An acidic protein surface poses a chemical problem: its carboxylates are well served by water, and a binder that covers them must supply hydrogen bonds or opposite charges in return. Here the target is a HicB family antitoxin of a type II toxin-antitoxin system from Pleurocapsales, and the site mixes acidic helices and loops with exposed strands and hydrophobic side chains. Every structure here is computed, and every effect on binding is a prediction drawn from the modelled interface rather than a measurement.

The target sequence, possibly one domain of the protein, is: MDSLKYKIVIQWSNEDNCFLVSLPDFADEQQWVTHGETYQEALENAIEVMDILVEIYQEKGKALPVANTLYNSVA

The starting binder is an antibody Fv: VH: QVQLVQSGAEVKKPGASVKVSCRASGYTFTGYYIHWVRQAPGQGLEWMGWSNPNSGSTNYTQKFQGRVTLTTDTSINTAYMELSRLRPDDTAVYYCARSAKIISLQNKLDPWGQGTLVTVSS VL: QSVLTQPPSASGSPGQSVTISCTGTSNDVDRYDYFSWYQHHPGKAPKLMIYEDSNRASGVPDRFSGSKSGNTASLTVSGLQAEDEADYYCNSLARGFTIVFGGGTKLTVL

Co-folded model of the target and the binder:
């Protein structure tokens, strides 16, 4: 699914004693969109939240963000 | 339509345990948290904890750690709350409720189950 | 320990407006700074009214509105009707991703 090419950032939070997740391509969302107790849970939650955000954007008629991918070839 | 349906009322003696079920329908069960909230007679709403059906992880308030067990069965889209070593002051209506895993929506509890009265008396 | 403080009661006459406050009194309470509001009639499940400070839940009349200033969320009920008589609770997300409810406000329609 093309929506699964978005960046996911997972970073430990001492304040919350868990990993926080950012989805940087979703510029209208808050910096931290979900969390997890392990790297694996944080990643799984990130994918689930990403799917829900896509559904919300589509329901509201809001344009999906363009994924910023590495090494764009301009030929 | 999104719905949470809880098991029926329970009467228990002090020292016993109770297990309340919460069956979900109308949405992807593993994609959302299930919360448990109770209300004792004459008291306000008291959050107990949440469970993540996808990973099995849970979070409880300190008050209930050691006595509460939150589990889920994804094969039947059902969440469970078990409270052990019951005391008379555990008499309350127990609710399940759903939230997104998105941080800004984790305190948006919708829908709620209909509630389960648990009475603890000698 | 995280705390949300609400007045224990509020009242108004039919057609008037009432505002119920919800104030965070702990550093842990405002970590992620979003408030939701619930209406609770005795014998029924709580009903979500407002989320993300000011968004009305589906099916909630326009006379219910939410706002936030600093650590204080406000629920305003305009055009009071008898059916609005209920308990009202705010909640917020706290450190470690736990939920805190306010103590509740009993709204009486005189």

Heavy-chain residues carry the prefix H:, light-chain residues L:, and target residues no prefix. Numbering runs sequentially along each chain rather than following an antibody scheme. Each candidate is made from the running best, initially the starting design, and compared with it.

The first candidate has valine in place of H:Ile103, leucine in place of L:Arg31 and glutamate in place of L:Phe97. The isoleucine, in CDR-H3, lies along the target from Trp32 to His35, its backbone hydrogen-bonded to that of Val33. The arginine, in CDR-L1, forms salt bridges with Glu15 and Asp16, and the phenylalanine, in CDR-L3, covers Asp16, Cys18, Leu20 and His35. Together these mutations are predicted to impair binding severely. No reliable pose emerges, though glutamate near Asp16 is a plausible liability.

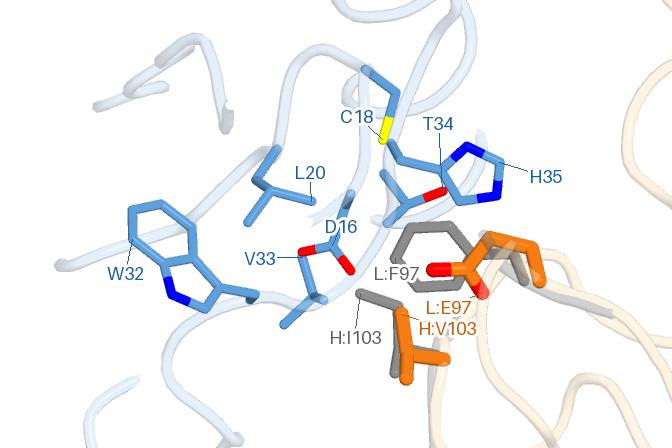
Valine in place of H:Ile103 and glutamate in place of L:Phe97 near Asp16, Leu20 and His35, with old side chains gray, new ones orange and target residues blue. In every panel, a dashed line is a polar contact in that particular model; the description keeps to bonds found in a majority of the models.

At the same positions, the next candidate has valine in place of H:Ile103, phenylalanine in place of L:Arg31 and isoleucine in place of L:Phe97. With these, predicted binding weakens sharply. The placement is again uncertain, so staying hydrophobic at L:97 does not suffice in this combination.

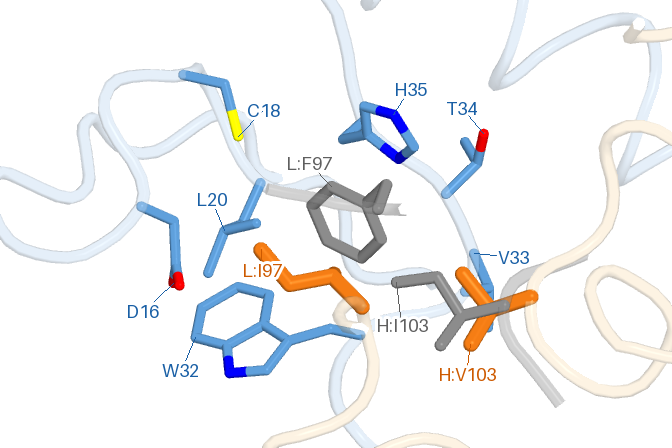
Valine in place of H:Ile103 and isoleucine in place of L:Phe97, with Leu20, Val33 and His35.

Alanine in place of H:Ser57, a CDR-H2 residue that hydrogen-bonds to Glu41, comes with arginine in place of H:Ile103. Predicted binding, given this pair, drops. Alanine has no hydroxyl to offer Glu41, while arginine keeps the backbone bond but no longer rests on Thr34 or His35. Either loss could matter.

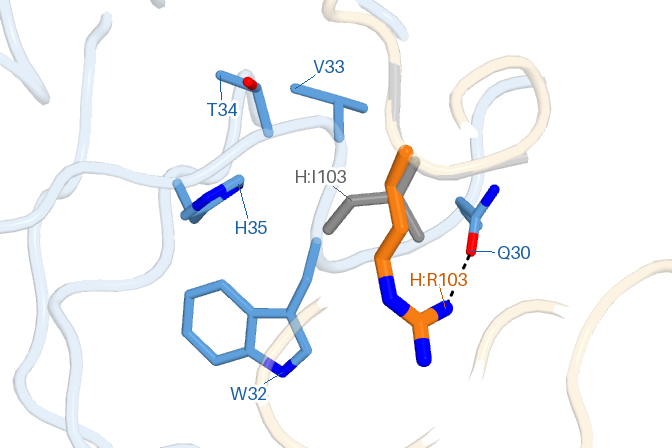
Arginine in place of H:Ile103, beside Trp32 through His35.

Next come leucine in place of H:Ile103 and leucine in place of L:Tyr32, which lies against Asp16 and hydrogen-bonds to it. This variant behaves in the model as a badly compromised binder. H:Leu103 misses His35, L:Leu32 finds no lasting contact, and H:Tyr32 leaves Ile52. Shape and polar contact may both count where hydrophobicity is preserved.

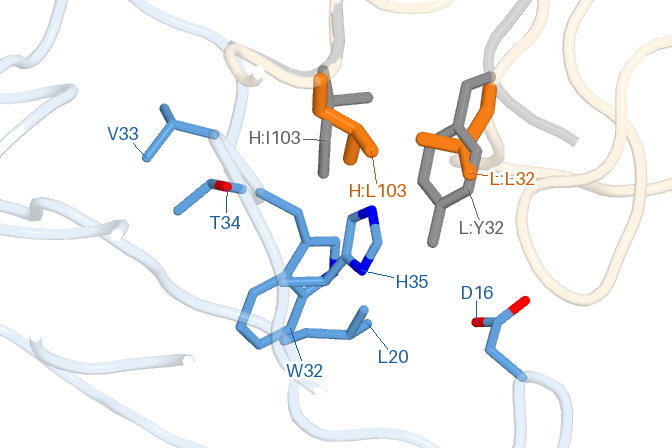
Leucine in place of both H:Ile103 and L:Tyr32, with Asp16, Trp32 and His35.

Another candidate carries leucine in place of H:Lys101, methionine in place of H:Gln106 and tyrosine in place of L:Phe97. The lysine bonds to Thr34 through its backbone and forms a salt bridge with Glu48; the glutamine hydrogen-bonds to His35. The combination is expected to impair binding greatly. Without a trustworthy pose, the removal of two polar partners is only a possible explanation.

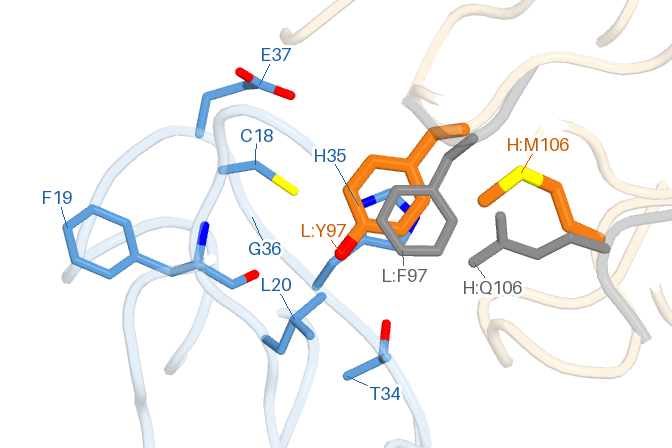
Tyrosine in place of L:Phe97 and methionine in place of H:Gln106, laid onto the earlier design's pose near Leu20 and His35.

Phenylalanine in place of H:Tyr33, which grazes His35 and Asn45, is paired with lysine in place of H:Ser57, a partner of Glu41. With both, modelled binding weakens markedly. Phenylalanine still brushes His35, but lysine settles against Glu37 without a salt bridge. The Glu41 bond goes, as do neighboring contacts with Glu41, Glu44 and Ile52. A positive charge apparently needs suitable geometry even on an acidic surface.

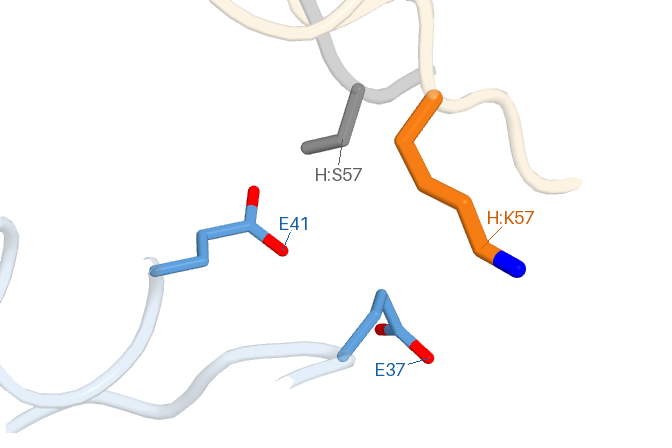
Lysine in place of H:Ser57, with Glu37 and Glu41.

Threonine in place of H:Ser55, which touches and hydrogen-bonds to Glu41, accompanies leucine in place of L:Phe97. Expected binding, given these mutations, drops steeply. No dependable pose is available to show whether the added methyl group or the missing ring is responsible.

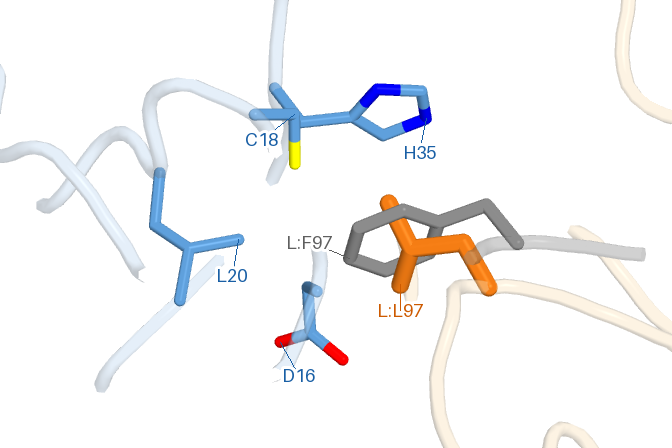
Leucine in place of L:Phe97, with Asp16, Cys18, Leu20 and His35.

A single mutation follows: arginine in place of L:Gly96, whose backbone hydrogen-bonds to Asp16. This variant behaves as an improved binder in the prediction and becomes the running best. Arginine rests on Asn17, although the backbone bond disappears and L:Arg95 releases Glu15. The gain may come from covering new surface and placing positive charge near an acidic loop.

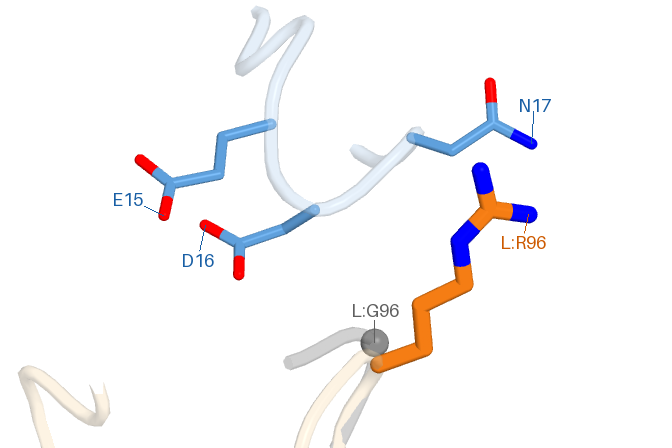
Arginine in place of L:Gly96, beside Glu15, Asp16 and Asn17.

Phenylalanine in place of L:Tyr34 removes the hydroxyl from a ring that lies against Gln30. It is predicted to make little difference to binding, and tyrosine is kept. Phenylalanine makes the same contact, suggesting that the ring does the work.

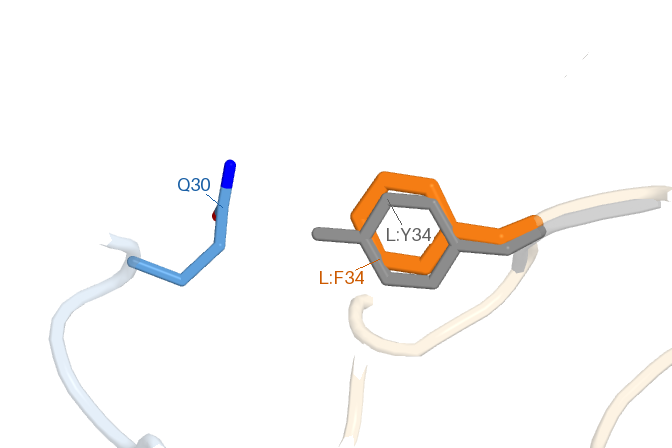
Phenylalanine in place of L:Tyr34, next to Gln30.

Asparagine in place of H:Ser55 exchanges the hydroxyl bonded to Glu41 for an amide. With it, predicted binding weakens. Asparagine still touches Glu41 but makes no hydrogen bond, so the shorter serine seems better positioned for this carboxylate.

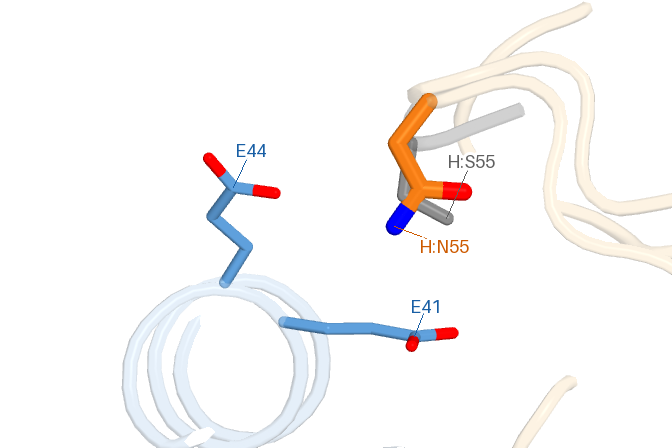
Asparagine in place of H:Ser55, with Glu41 and Glu44.

Isoleucine in place of L:Tyr32, which in the running best only skims Asp16, Leu20 and Trp32, joins leucine in place of L:Phe97. Computed binding, given the pair, falls a long way. Isoleucine makes no stable contact, and leucine retains Asp16 and His35 but loses Cys18 and Leu20, perhaps lacking the ring's reach. The heavy chain also loses contacts with Ile52.

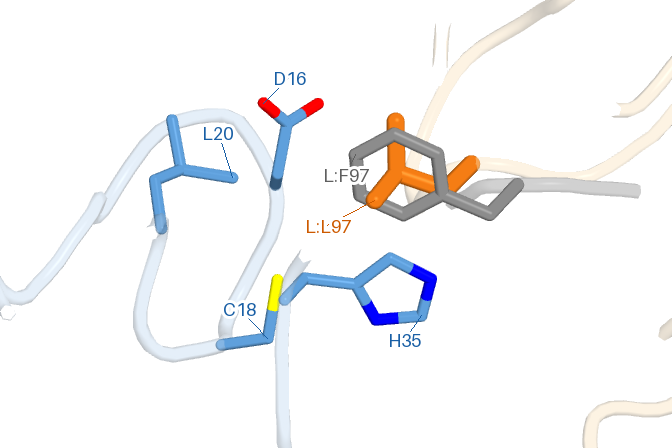
Leucine in place of L:Phe97, with Cys18, Leu20 and their neighbors Asp16 and His35.

The next candidate has glutamate in place of H:Thr30, asparagine in place of H:Gly31 and valine in place of L:Tyr32. Both CDR-H1 residues only just reach Glu48, and the tyrosine's contacts are also light. The variant is modelled as a compromised binder. Asparagine rests on Glu48 and valine on Gln30, but L:Arg96 leaves Asn17. That loss, or repulsion between H:Glu30 and Glu48, could outweigh the gains.

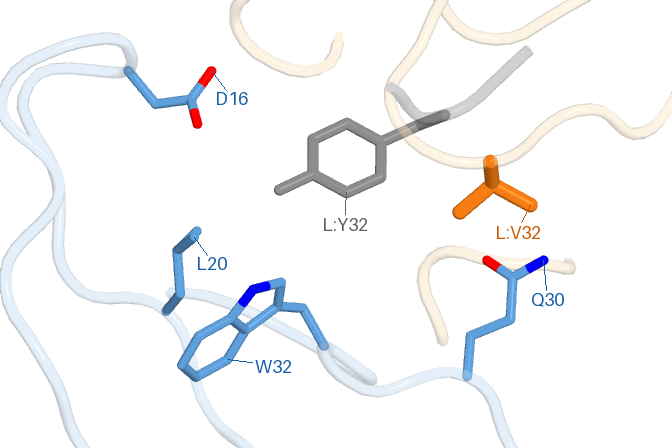
Valine in place of L:Tyr32, with Asp16, Leu20, Gln30 and Trp32.

Glutamine in place of H:Gly31, at the edge of Glu48, comes with leucine in place of H:Lys101, that glutamate's salt-bridge partner. These mutations are expected to impair binding substantially. Glutamine hydrogen-bonds to Glu48, leucine lies against Asn45 and Glu48, and CDR-L3 gains contacts. However, the salt bridge, the bond from H:Asn54 to Glu48 and contacts with Ile52 vanish, and the additions seem unable to compensate.

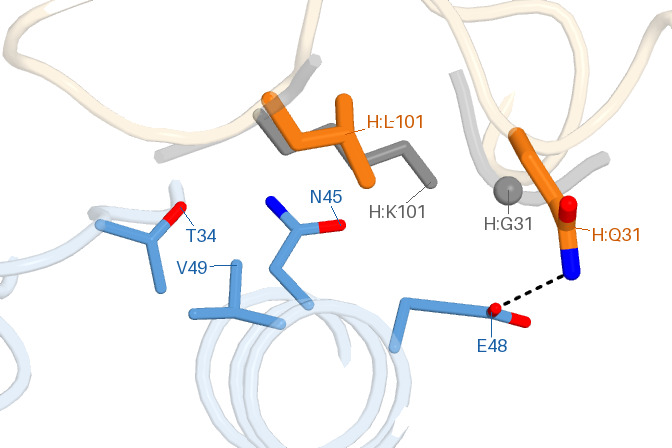
Leucine in place of H:Lys101 and glutamine in place of H:Gly31, with Thr34, Asn45 and Glu48.

Now consider leucine in place of H:Gly31, threonine in place of H:Ser57 and glycine in place of L:Ala94. The old residues respectively graze Glu48, bond to Glu41 and make no lasting contact. With all three, predicted binding improves, and they enter the running best. Leucine lies against Glu48, and threonine keeps the Glu41 bond while packing against Glu37 and Glu41. L:Gly94 stays clear of the target, and H:Ile102 slips off Ile52. Extra packing with the polar bond intact is a plausible cause, but no mutation is isolated.

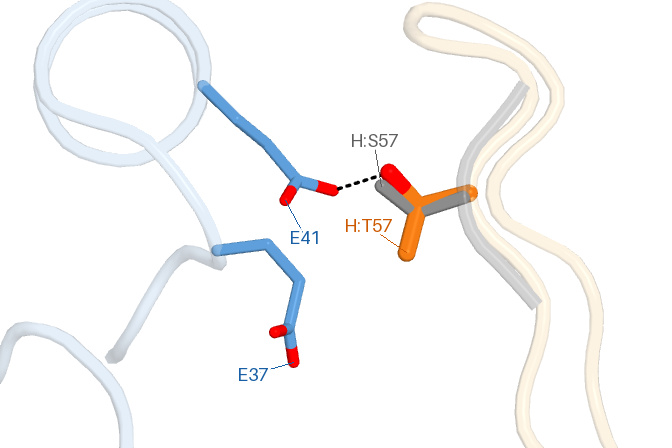
Threonine in place of H:Ser57, with Glu37 and Glu41.

Asparagine in place of H:Ile103 and alanine in place of L:Phe97 alter two residues that meet at His35 and cover the nearby strands. Predicted binding, given these mutations, drops drastically. The pose is unresolved, but losing so much nonpolar surface is a likely reason.

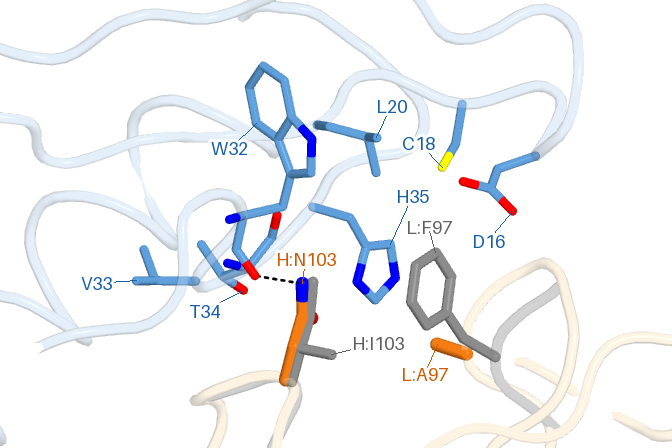
Asparagine in place of H:Ile103 and alanine in place of L:Phe97, with Leu20, Val33 and His35.

Leucine in place of H:Lys101, the partner of Thr34 and Glu48, now appears alone. The variant behaves in the model as a much poorer binder. Leucine keeps the backbone bond and presses against Asn45 and Glu48, with no contacts lost elsewhere. This points to the salt bridge: a hydrocarbon covers the carboxylate without balancing its charge.

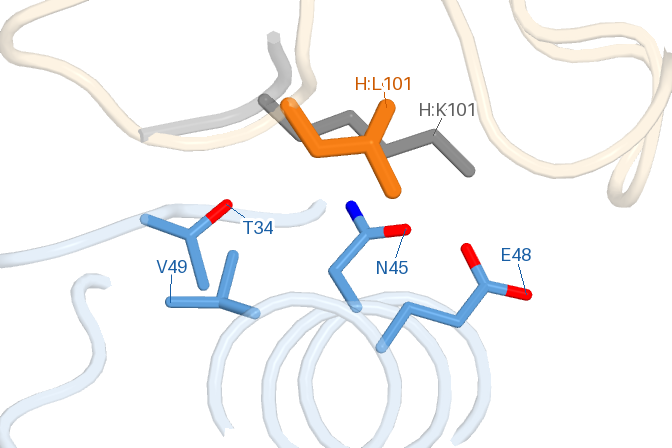
Leucine in place of H:Lys101, with Thr34, Asn45, Glu48 and Val49.

Lysine in place of H:Leu31, which rests on Glu48, is combined with glycine in place of H:Asn107, which has no stable target contact. The pair is predicted to improve binding, and both join the running best. Lysine preserves the packing and reaches Asp51 for a salt bridge. That is an attractive explanation, although the glycine, still out of contact, might help through the conformation of CDR-H3.

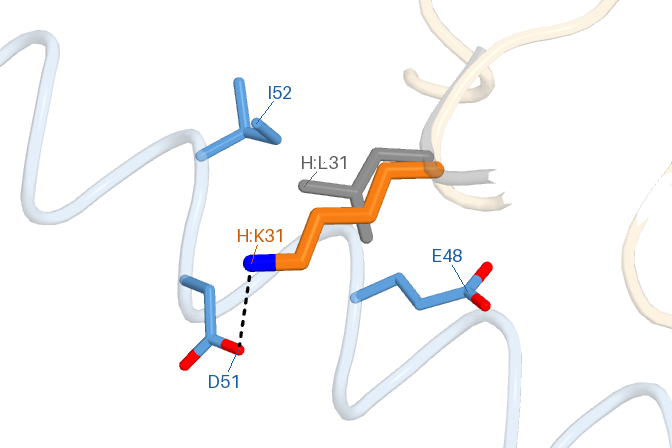
Lysine in place of H:Leu31, with Glu48, Asp51 and Ile52.

Proline in place of L:Phe97 changes the ring spanning Asp16, Cys18, Leu20 and His35. With proline, expected binding weakens greatly. Of those contacts only His35 survives, while L:Arg31 loses its packing on Glu15 and L:Tyr32 loses the hold it has regained on Asp16. New bonds from H:Tyr33 to His35 and L:Arg96 to Glu37 apparently cannot replace this coverage, and proline may also distort the loop.

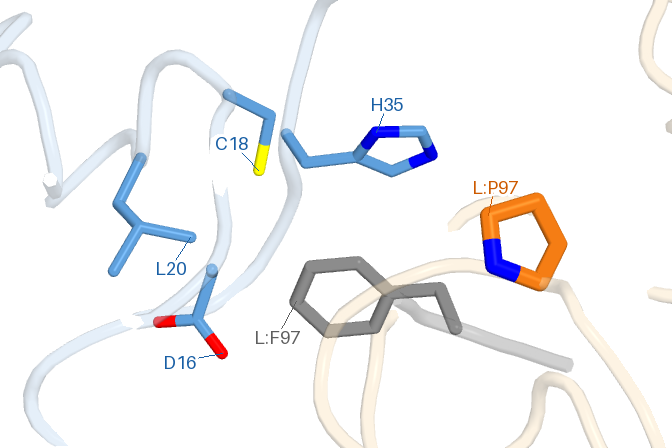
Proline in place of L:Phe97, with Asp16, Cys18, Leu20 and His35.

The best design overall carries H:Lys31, H:Thr57, H:Gly107, L:Gly94 and L:Arg96. It is predicted to bind far better than the start, with a confidently modelled interface. Its sequence is: VH: QVQLVQSGAEVKKPGASVKVSCRASGYTFTKYYIHWVRQAPGQGLEWMGWSNPNSGTTNYTQKFQGRVTLTTDTSINTAYMELSRLRPDDTAVYYCARSAKIISLQGKLDPWGQGTLVTVSS VL: QSVLTQPPSASGSPGQSVTISCTGTSNDVDRYDYFSWYQHHPGKAPKLMIYEDSNRASGVPDRFSGSKSGNTASLTVSGLQAEDEADYYCNSLGRRFTIVFGGGTKLTVL

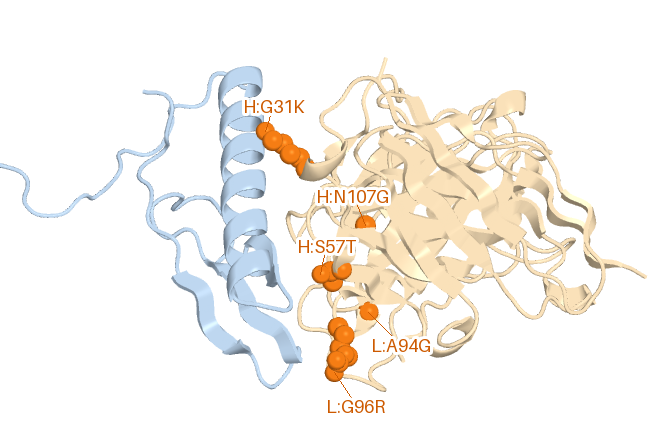
The final complex, with the target pale blue, the binder pale orange and side chains that differ from the start as orange spheres.

Against this target, the predictions favor a hydrophobic center flanked by well-placed hydrogen-bond donors and positive charges. L:Phe97 spans Cys18, Leu20 and His35, H:Ile103 follows the strand at Val33, and H:Ile102 covers Val49, Ile52 and Leu53. Every candidate altering L:Phe97 or H:Ile103 fares worse, although H:Ile103 is never changed alone. The acidic helix favors lysine at H:101 for Glu48, probably lysine at H:31 for Asp51, and small hydroxyl side chains at H:55 and H:57 for Glu41. Arginine suits L:96 beside Asn17, L:Arg31 and L:Tyr32 attend to Asp16, and L:34 tolerates losing its hydroxyl. The predictions argue against shrinking the central side chains, trading a salt bridge for nonpolar packing, or adding charge at the expense of an existing hydrogen bond to Glu41.